The target is a bacterial glyoxalase-like domain protein: MQVHYLEFVTPDVDIVCATLSELHGVTFGTGDPALGNARTATLAGGGKIGVRAPMHESESPIVRPYVLVDDIDAAVTSAEAAGGQVALAPMELPGHGKCAIFFQGGIQHGLWQV

The starting binder is: NKKEKEKELKRKKKIARKFIRSVVSFAKKNGISKQKAADIFLAVVALIFGGAEGAEEMIEEFEKELNQ

Modelled complex:
Amino acid sequence: MQVHYLEFVTPDVDIVCATLSELHGVTFGTGDPALGNARTATLAGGGKIGVRAPMHESESPIVRPYVLVDDIDAAVTSAEAAGGQVALAPMELPGHGKCAIFFQGGIQHGLWQV
Amino acid sequence: NKKEKEKELKRKKKIARKFIRSVVSFAKKNGISKQKAADIFLAVVALIFGGAEGAEEMIEEFEKELNQ
Repeated sequence: MQVHYLEFVTPDVDIVCATLSELHGVTFGTGDPALGNARTATLAGGGKIGVRAPMHESESPIVRPYVLVDDIDAAVTSAEAAGGQVALAPMELPGHGKCAIFFQGGIQHGLWQV
Repeated sequence: NKKEKEKELKRKKKIARKFIRSVVSFAKKNGISKQKAADIFLAVVALIFGGAEGAEEMIEEFEKELNQ
């Protein structure tokens, strides 16, 4: 299992980036337009962490993992069969693959196919 | 090019409106709070729009539909 993208949503982007840099030795870039202007860092395992501001004042601070999958349609089917509730069906991100989100256990589960 | 930017914005809004309907339907069908529904849709806005242009209009449409 590999986390492809670990999304941090917070109003305190630069403070959180500084903390994660100090704790884990990662280097954050400037905002990535394709990821809601998230500042990103590449993790040793090949995944990314991104820290972005809320898109609107109503967006809650959250940490959302997107797990890498080989076949996102199959993964979504399996998540539903396991009792998960698919909130976001596979959405194509031109040049970046596809993502989906399901609920189970009161949390959001991201999926990502490259 | 202004014309190409307008076409791209129209395409993004069309995609976002599809997900407005699906996220609102999901939330009502499953008893998901308005706050959790908003958090899902705002993740979609982040991935589709990247920046703020056009995003505010889509967020307003989402909130209106969610509150019906």

All structures and binding effects here are model predictions, and experiments might show something different.

The first mutant is K36H, in the binder's second helix, where Lys36 rests against the target's Phe103. Predicted binding is about the same, so the starting design remains the baseline. Histidine also lies against Phe103, suggesting that this contact does not require lysine.

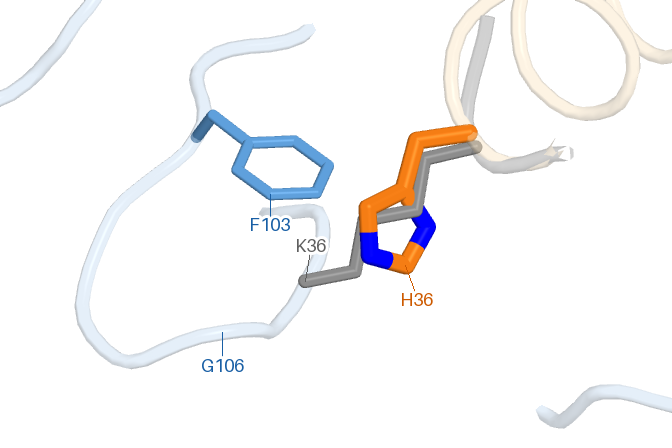
K36H beside target Phe103 and Gly106, with the old side chain in gray, the new one in orange and target residues in blue. These views use one predicted model apiece and draw its polar contacts as dashes; the discussion ignores those that don't recur across predictions.

A43P replaces a second-helix alanine that only grazes the target's Arg52, Glu59, Arg64, Tyr66 and Ile101. The mutant is expected to be a weaker binder and is dropped. It has no reliable modelled position on the target, but proline lacks a backbone amide hydrogen and probably disturbs the helix.

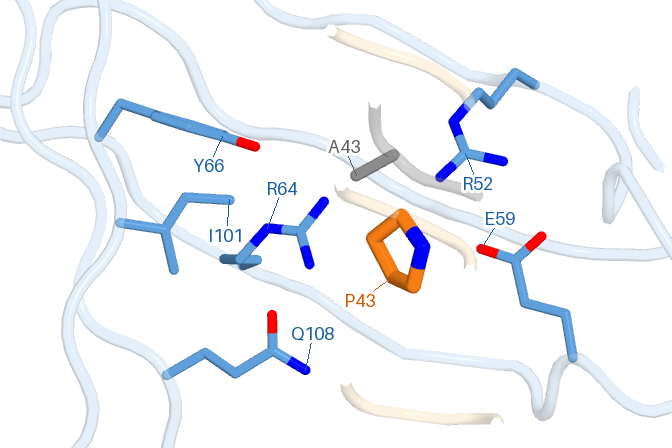
A43P among target Arg52, Glu59, Arg64, Tyr66 and Ile101.

V44A trims the neighbouring valine, which sits against the target's Leu88 and Met91. Expected binding hardly changes, and the baseline stays. Alanine reaches both residues, so valine's extra methyl groups seem dispensable here.

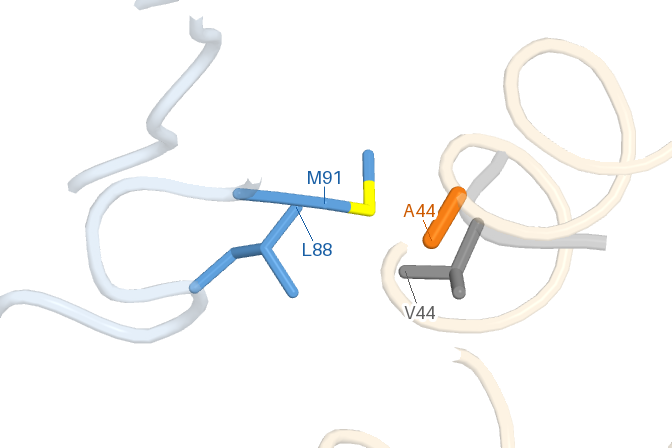
V44A beside target Leu88 and Met91.

A43I and A46D come together. Binder Ala43 makes only glancing contacts, while Ala46 lies against the target's Arg52 and Met55 and shares a backbone hydrogen bond with its Gly36. A far weaker binder is expected, and neither swap is kept. With no trustworthy complex to inspect, crowding at either alanine site is only a plausible explanation.

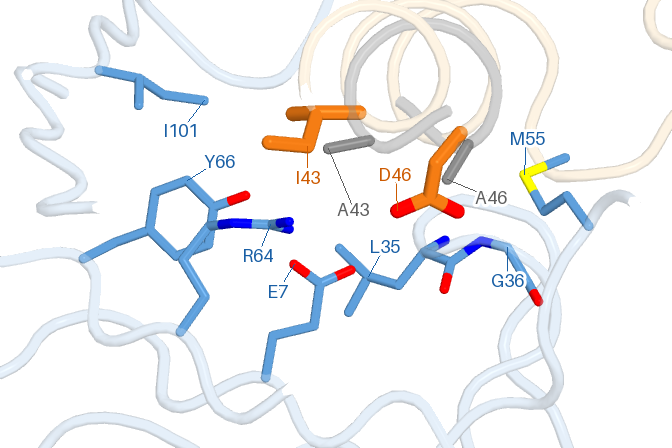
A43I and A46D near target Gly36, Met55, Arg64 and Tyr66.

L47E changes a second-helix leucine that touches the target's Met91 and Leu93. This mutant is expected to be a weaker binder, so leucine stays. Its placement is uncertain, but burying a charge among greasy side chains would likely be costly.

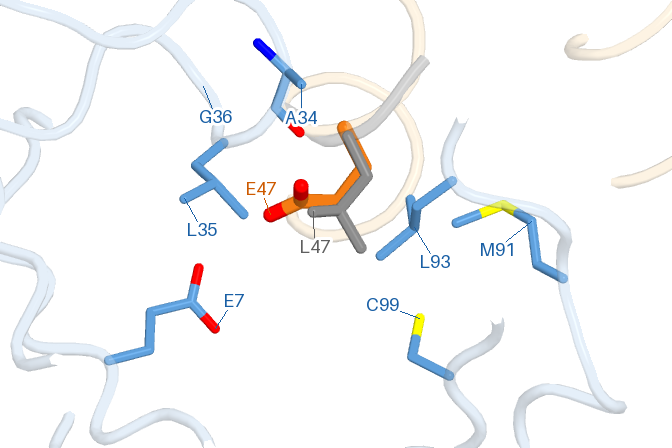
L47E near target Leu35, Met91 and Leu93.

A46I alters the alanine facing the target's Gly36, Arg52 and Met55, while G51F alters a loop glycine that brushes its Pro33 and Asn37. The pair is expected to make a far weaker binder and is discarded. No dependable arrangement emerges. Either larger side chain might clash, or the loop might need glycine's flexibility.

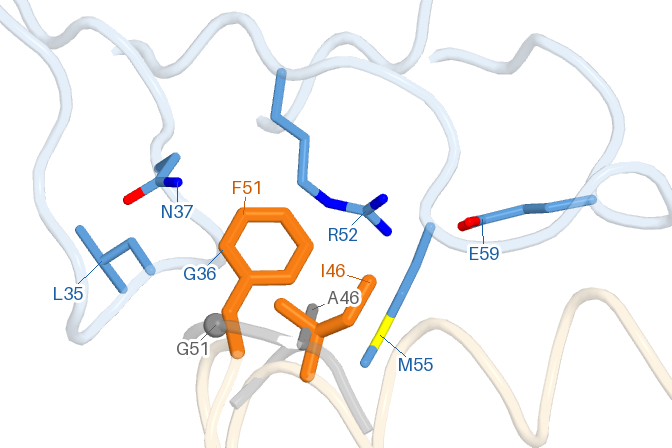
A46I and G51F near target Gly36, Asn37, Arg52 and Met55.

F19A removes a first-helix aromatic ring that presses on the target's Leu88 and Met91. The mutant is expected to be a far stronger binder and becomes the baseline. Ala19 still touches Met91, binder Ile15 now meets target Met91 and Pro94, and binder Ser22 hydrogen-bonds to the backbone of target Ala87. Although some packing is lost elsewhere, removing the ring probably lets this helix settle closer.

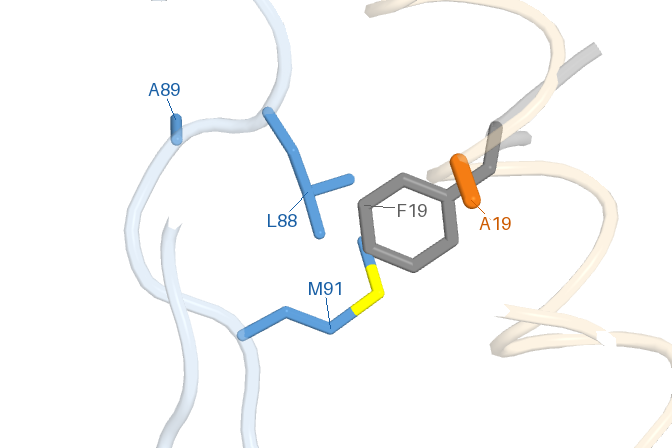
F19A beside target Leu88, Ala89 and Met91.

I15K replaces that first-helix isoleucine lying on the target's Met91 and Pro94. Predicted binding is essentially level, and the baseline keeps isoleucine. Lysine retains Met91 and hydrogen-bonds to the backbone of target Glu92, but binder Leu47 loses its contacts with target His96, perhaps offsetting the gain.

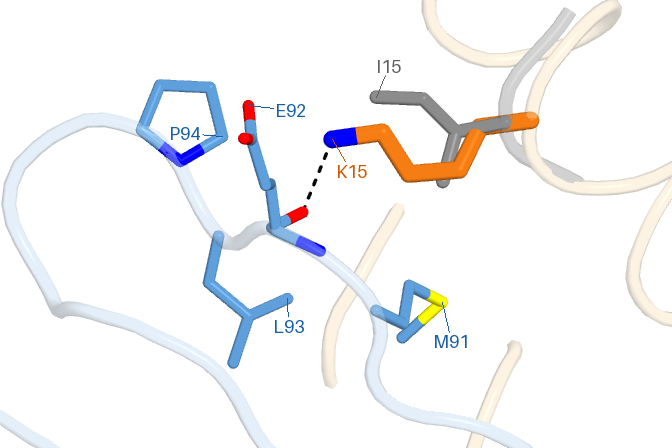
I15K beside target Met91, Glu92 and Pro94.

L42I reshapes a second-helix side chain touching the target's Met55, His56 and Glu59. The mutant is expected to be neither stronger nor weaker and is not retained. Isoleucine keeps Met55 and Glu59, suggesting that the His56 contact contributes little.

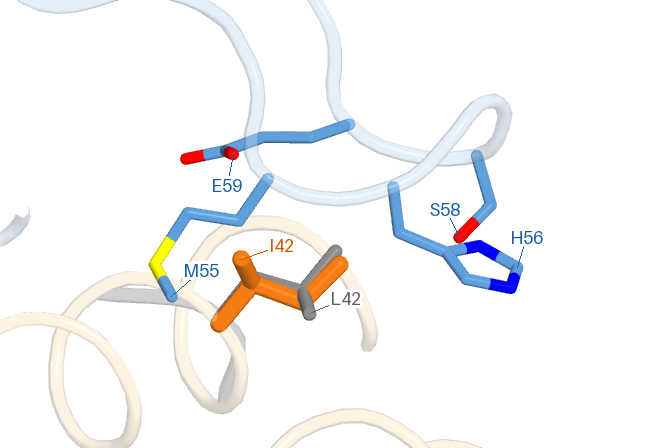
L42I beside target Met55, His56 and Glu59.

The next mutant combines F26Y and D39H. Phe26, in the first helix, covers the target's Gln85, Val86, Ala87 and Phe103. Asp39, in the second, hydrogen-bonds to both the side chain and backbone of target Ser60, and through its own backbone to target Arg64. The result is expected to be a far weaker binder and is set aside. Tyr26 loses Val86, His39 keeps only the Ser60 backbone bond, and binder Gln35 loses its bonds to target Ser58 and Ser60. Disruption of this polar network may matter, though the swaps cannot be separated.

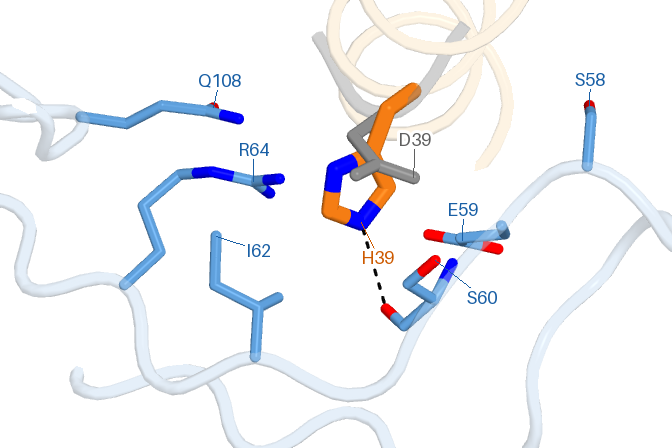
D39H near target Glu59, Ser60, Ile62 and Arg64.

F26V and L42E change that same phenylalanine and the leucine on the target's Met55, His56 and Glu59. The prediction is a far weaker binder, leaving the baseline in place. Val26 reaches only target Ala87, while Glu42 gains hydrogen bonds to target Ser58 and the Glu59 backbone but sits near Glu59's negative charge. Lost packing, repulsion or both could be responsible.

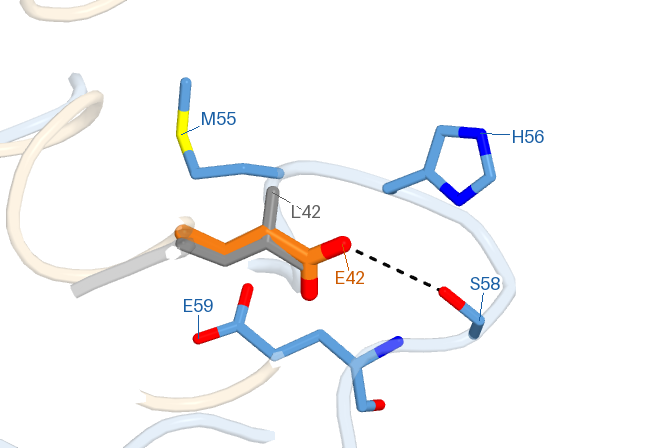
L42E beside target Met55, His56, Ser58 and Glu59.

D39Y changes only the aspartate bonded to the target's Ser60 and Arg64. This mutant is expected to be a far weaker binder, so aspartate stays. Tyrosine touches target Glu59 and still bonds to Ser60's side chain, but the bonds to Ser60's backbone and Arg64 disappear. A compact carboxylate seems to fit this loop better than a ring.

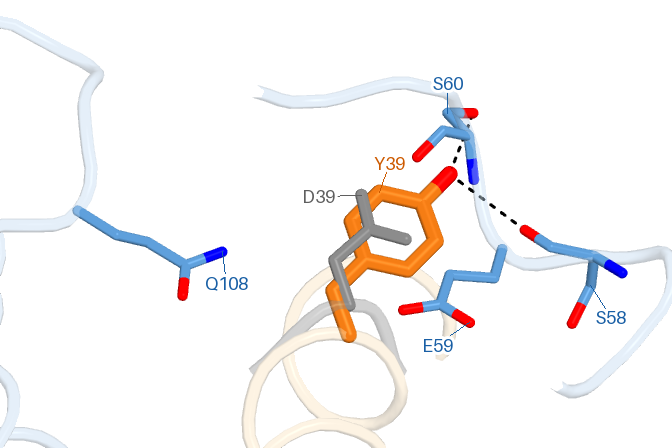
D39Y beside target Ser58, Glu59 and Ser60.

L42V shortens the leucine on the target's Met55, His56 and Glu59, and V44R replaces the valine against its Leu88. Together they are expected to give a far weaker binder, and both are dropped. The complex cannot be modelled with confidence, though a long, charged arginine might fit poorly against that hydrophobic patch.

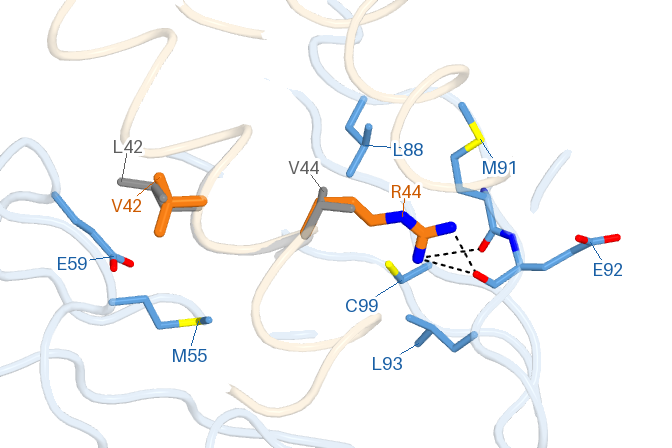
L42V and V44R near target Met55, Glu59, Leu88 and Met91.

I40L alters a second-helix isoleucine touching the target's Ala87 and Gln108. Binding is predicted to be much the same, and the baseline holds. Leucine keeps Ala87 and trades Gln108 for target Ile101, apparently an even exchange.

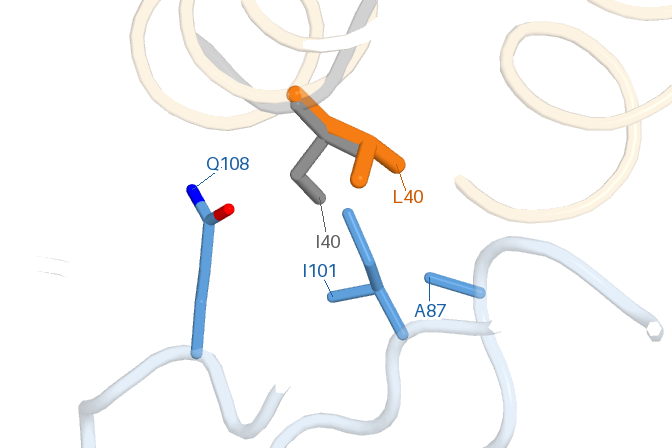
I40L beside target Ala87, Ile101 and Gln108.

L42A removes most of the side chain resting on the target's Met55, His56 and Glu59. A comparable binder is expected, and the swap is not carried forward. Alanine still meets Met55 and Glu59, while binder Arg11 gains a salt bridge to target Glu92. Bulk here seems unnecessary, although shifts elsewhere may compensate.

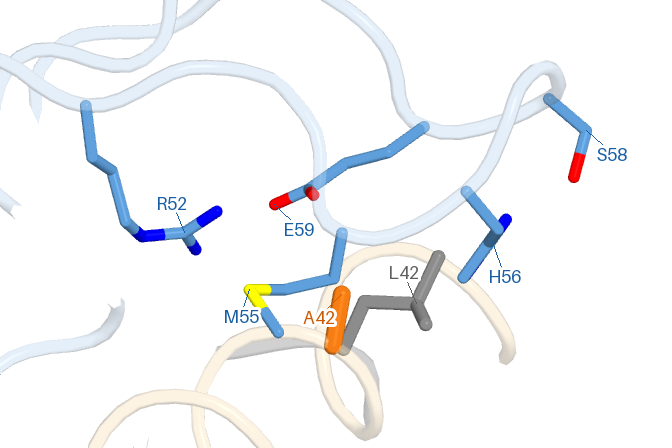
L42A beside target Met55, His56 and Glu59.

I15H and K36Y replace the isoleucine on the target's Met91 and Pro94 and the lysine that now only skims its Phe103. Expected binding is about unchanged, so neither is adopted. His15 keeps only Pro94, while Tyr36 lies against Phe103 and hydrogen-bonds to target Gln108. Gains and losses may cancel.

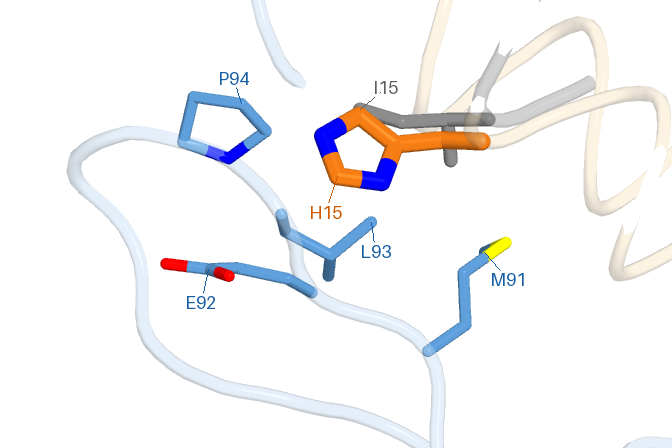
I15H beside target Met91, Glu92 and Pro94.

I15K is now paired with A38L. Binder Ile15 touches the target's Met91 and Pro94, and second-helix Ala38 scarcely reaches its Ser58. The mutant is expected to be a stronger binder, and both swaps enter the baseline. Lys15 again touches Met91 and bonds to the backbone of target Glu92, while Leu38 still only grazes Ser58. Since I15K alone makes little difference, A38L appears to help, by itself or with lysine, but its contacts do not explain how.

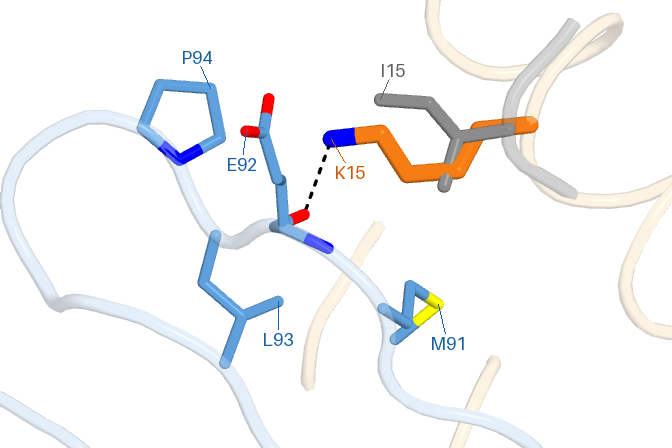
I15K near target Met91, Glu92, Leu93 and Pro94.

V44A is tried on this baseline, where the valine touches the target's Leu88 and Met91. A stronger binder is expected, and the swap is kept. Alanine holds both contacts, binder Ser22 gains a bond to the backbone of target Ala89, and binder Val23 meets Leu88 and forms a backbone bond with target Ala87. The same swap is neutral in the starting design, so a smaller residue may allow closer approach only after other changes, perhaps the loss of the binder's Phe19.

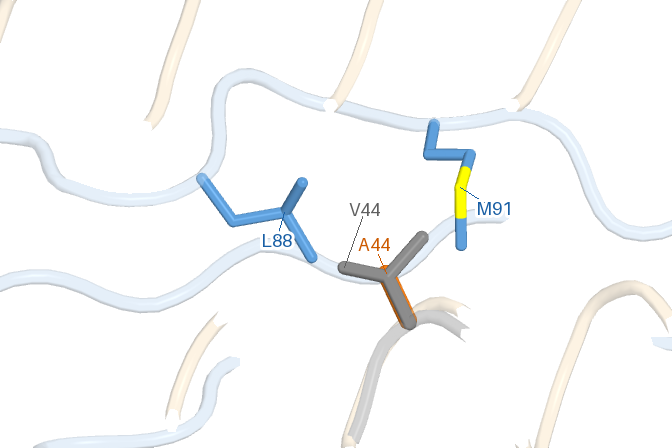
V44A next to target Leu88 and Met91.

The best design carries I15K, F19A, A38L and V44A, and is expected to be a far stronger binder than the start: NKKEKEKELKRKKKKARKAIRSVVSFAKKNGISKQKALDIFLAAVALIFGGAEGAEEMIEEFEKELNQ

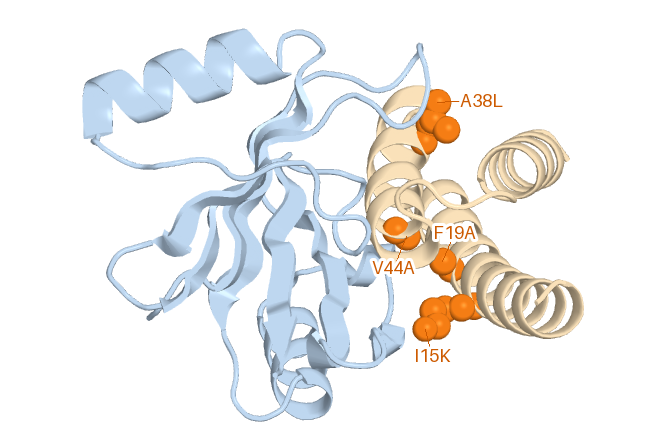
The whole final complex, with the target in pale blue, the binder in pale orange and side chains that differ from the start as orange spheres.

The predictions favor a binder whose first two helices lie close against the target's stretch from Gln85 to Pro94. That means alanine at binder position 19 and, alongside the other retained swaps, at 44, both near target Met91. Lys15 with Leu38 is favored as a pair. The best design also keeps Phe26 over target Val86, Ala87 and Phe103, Asp39 hydrogen-bonded to target Ser60, and hydrophobic Leu47 against target Leu35, Leu93 and Trp112. Binder positions 36, 40 and 42 are more forgiving, accepting histidine, leucine, and isoleucine or alanine, respectively.

The clearest things to avoid in the binder are phenylalanine at 19, tyrosine at 39, proline at 43 and glutamate at 47. The predictions also disfavor replacing Phe26, enlarging Ala43, Ala46 or Gly51, and placing glutamate at 42 or arginine at 44, though that evidence comes only from paired swaps.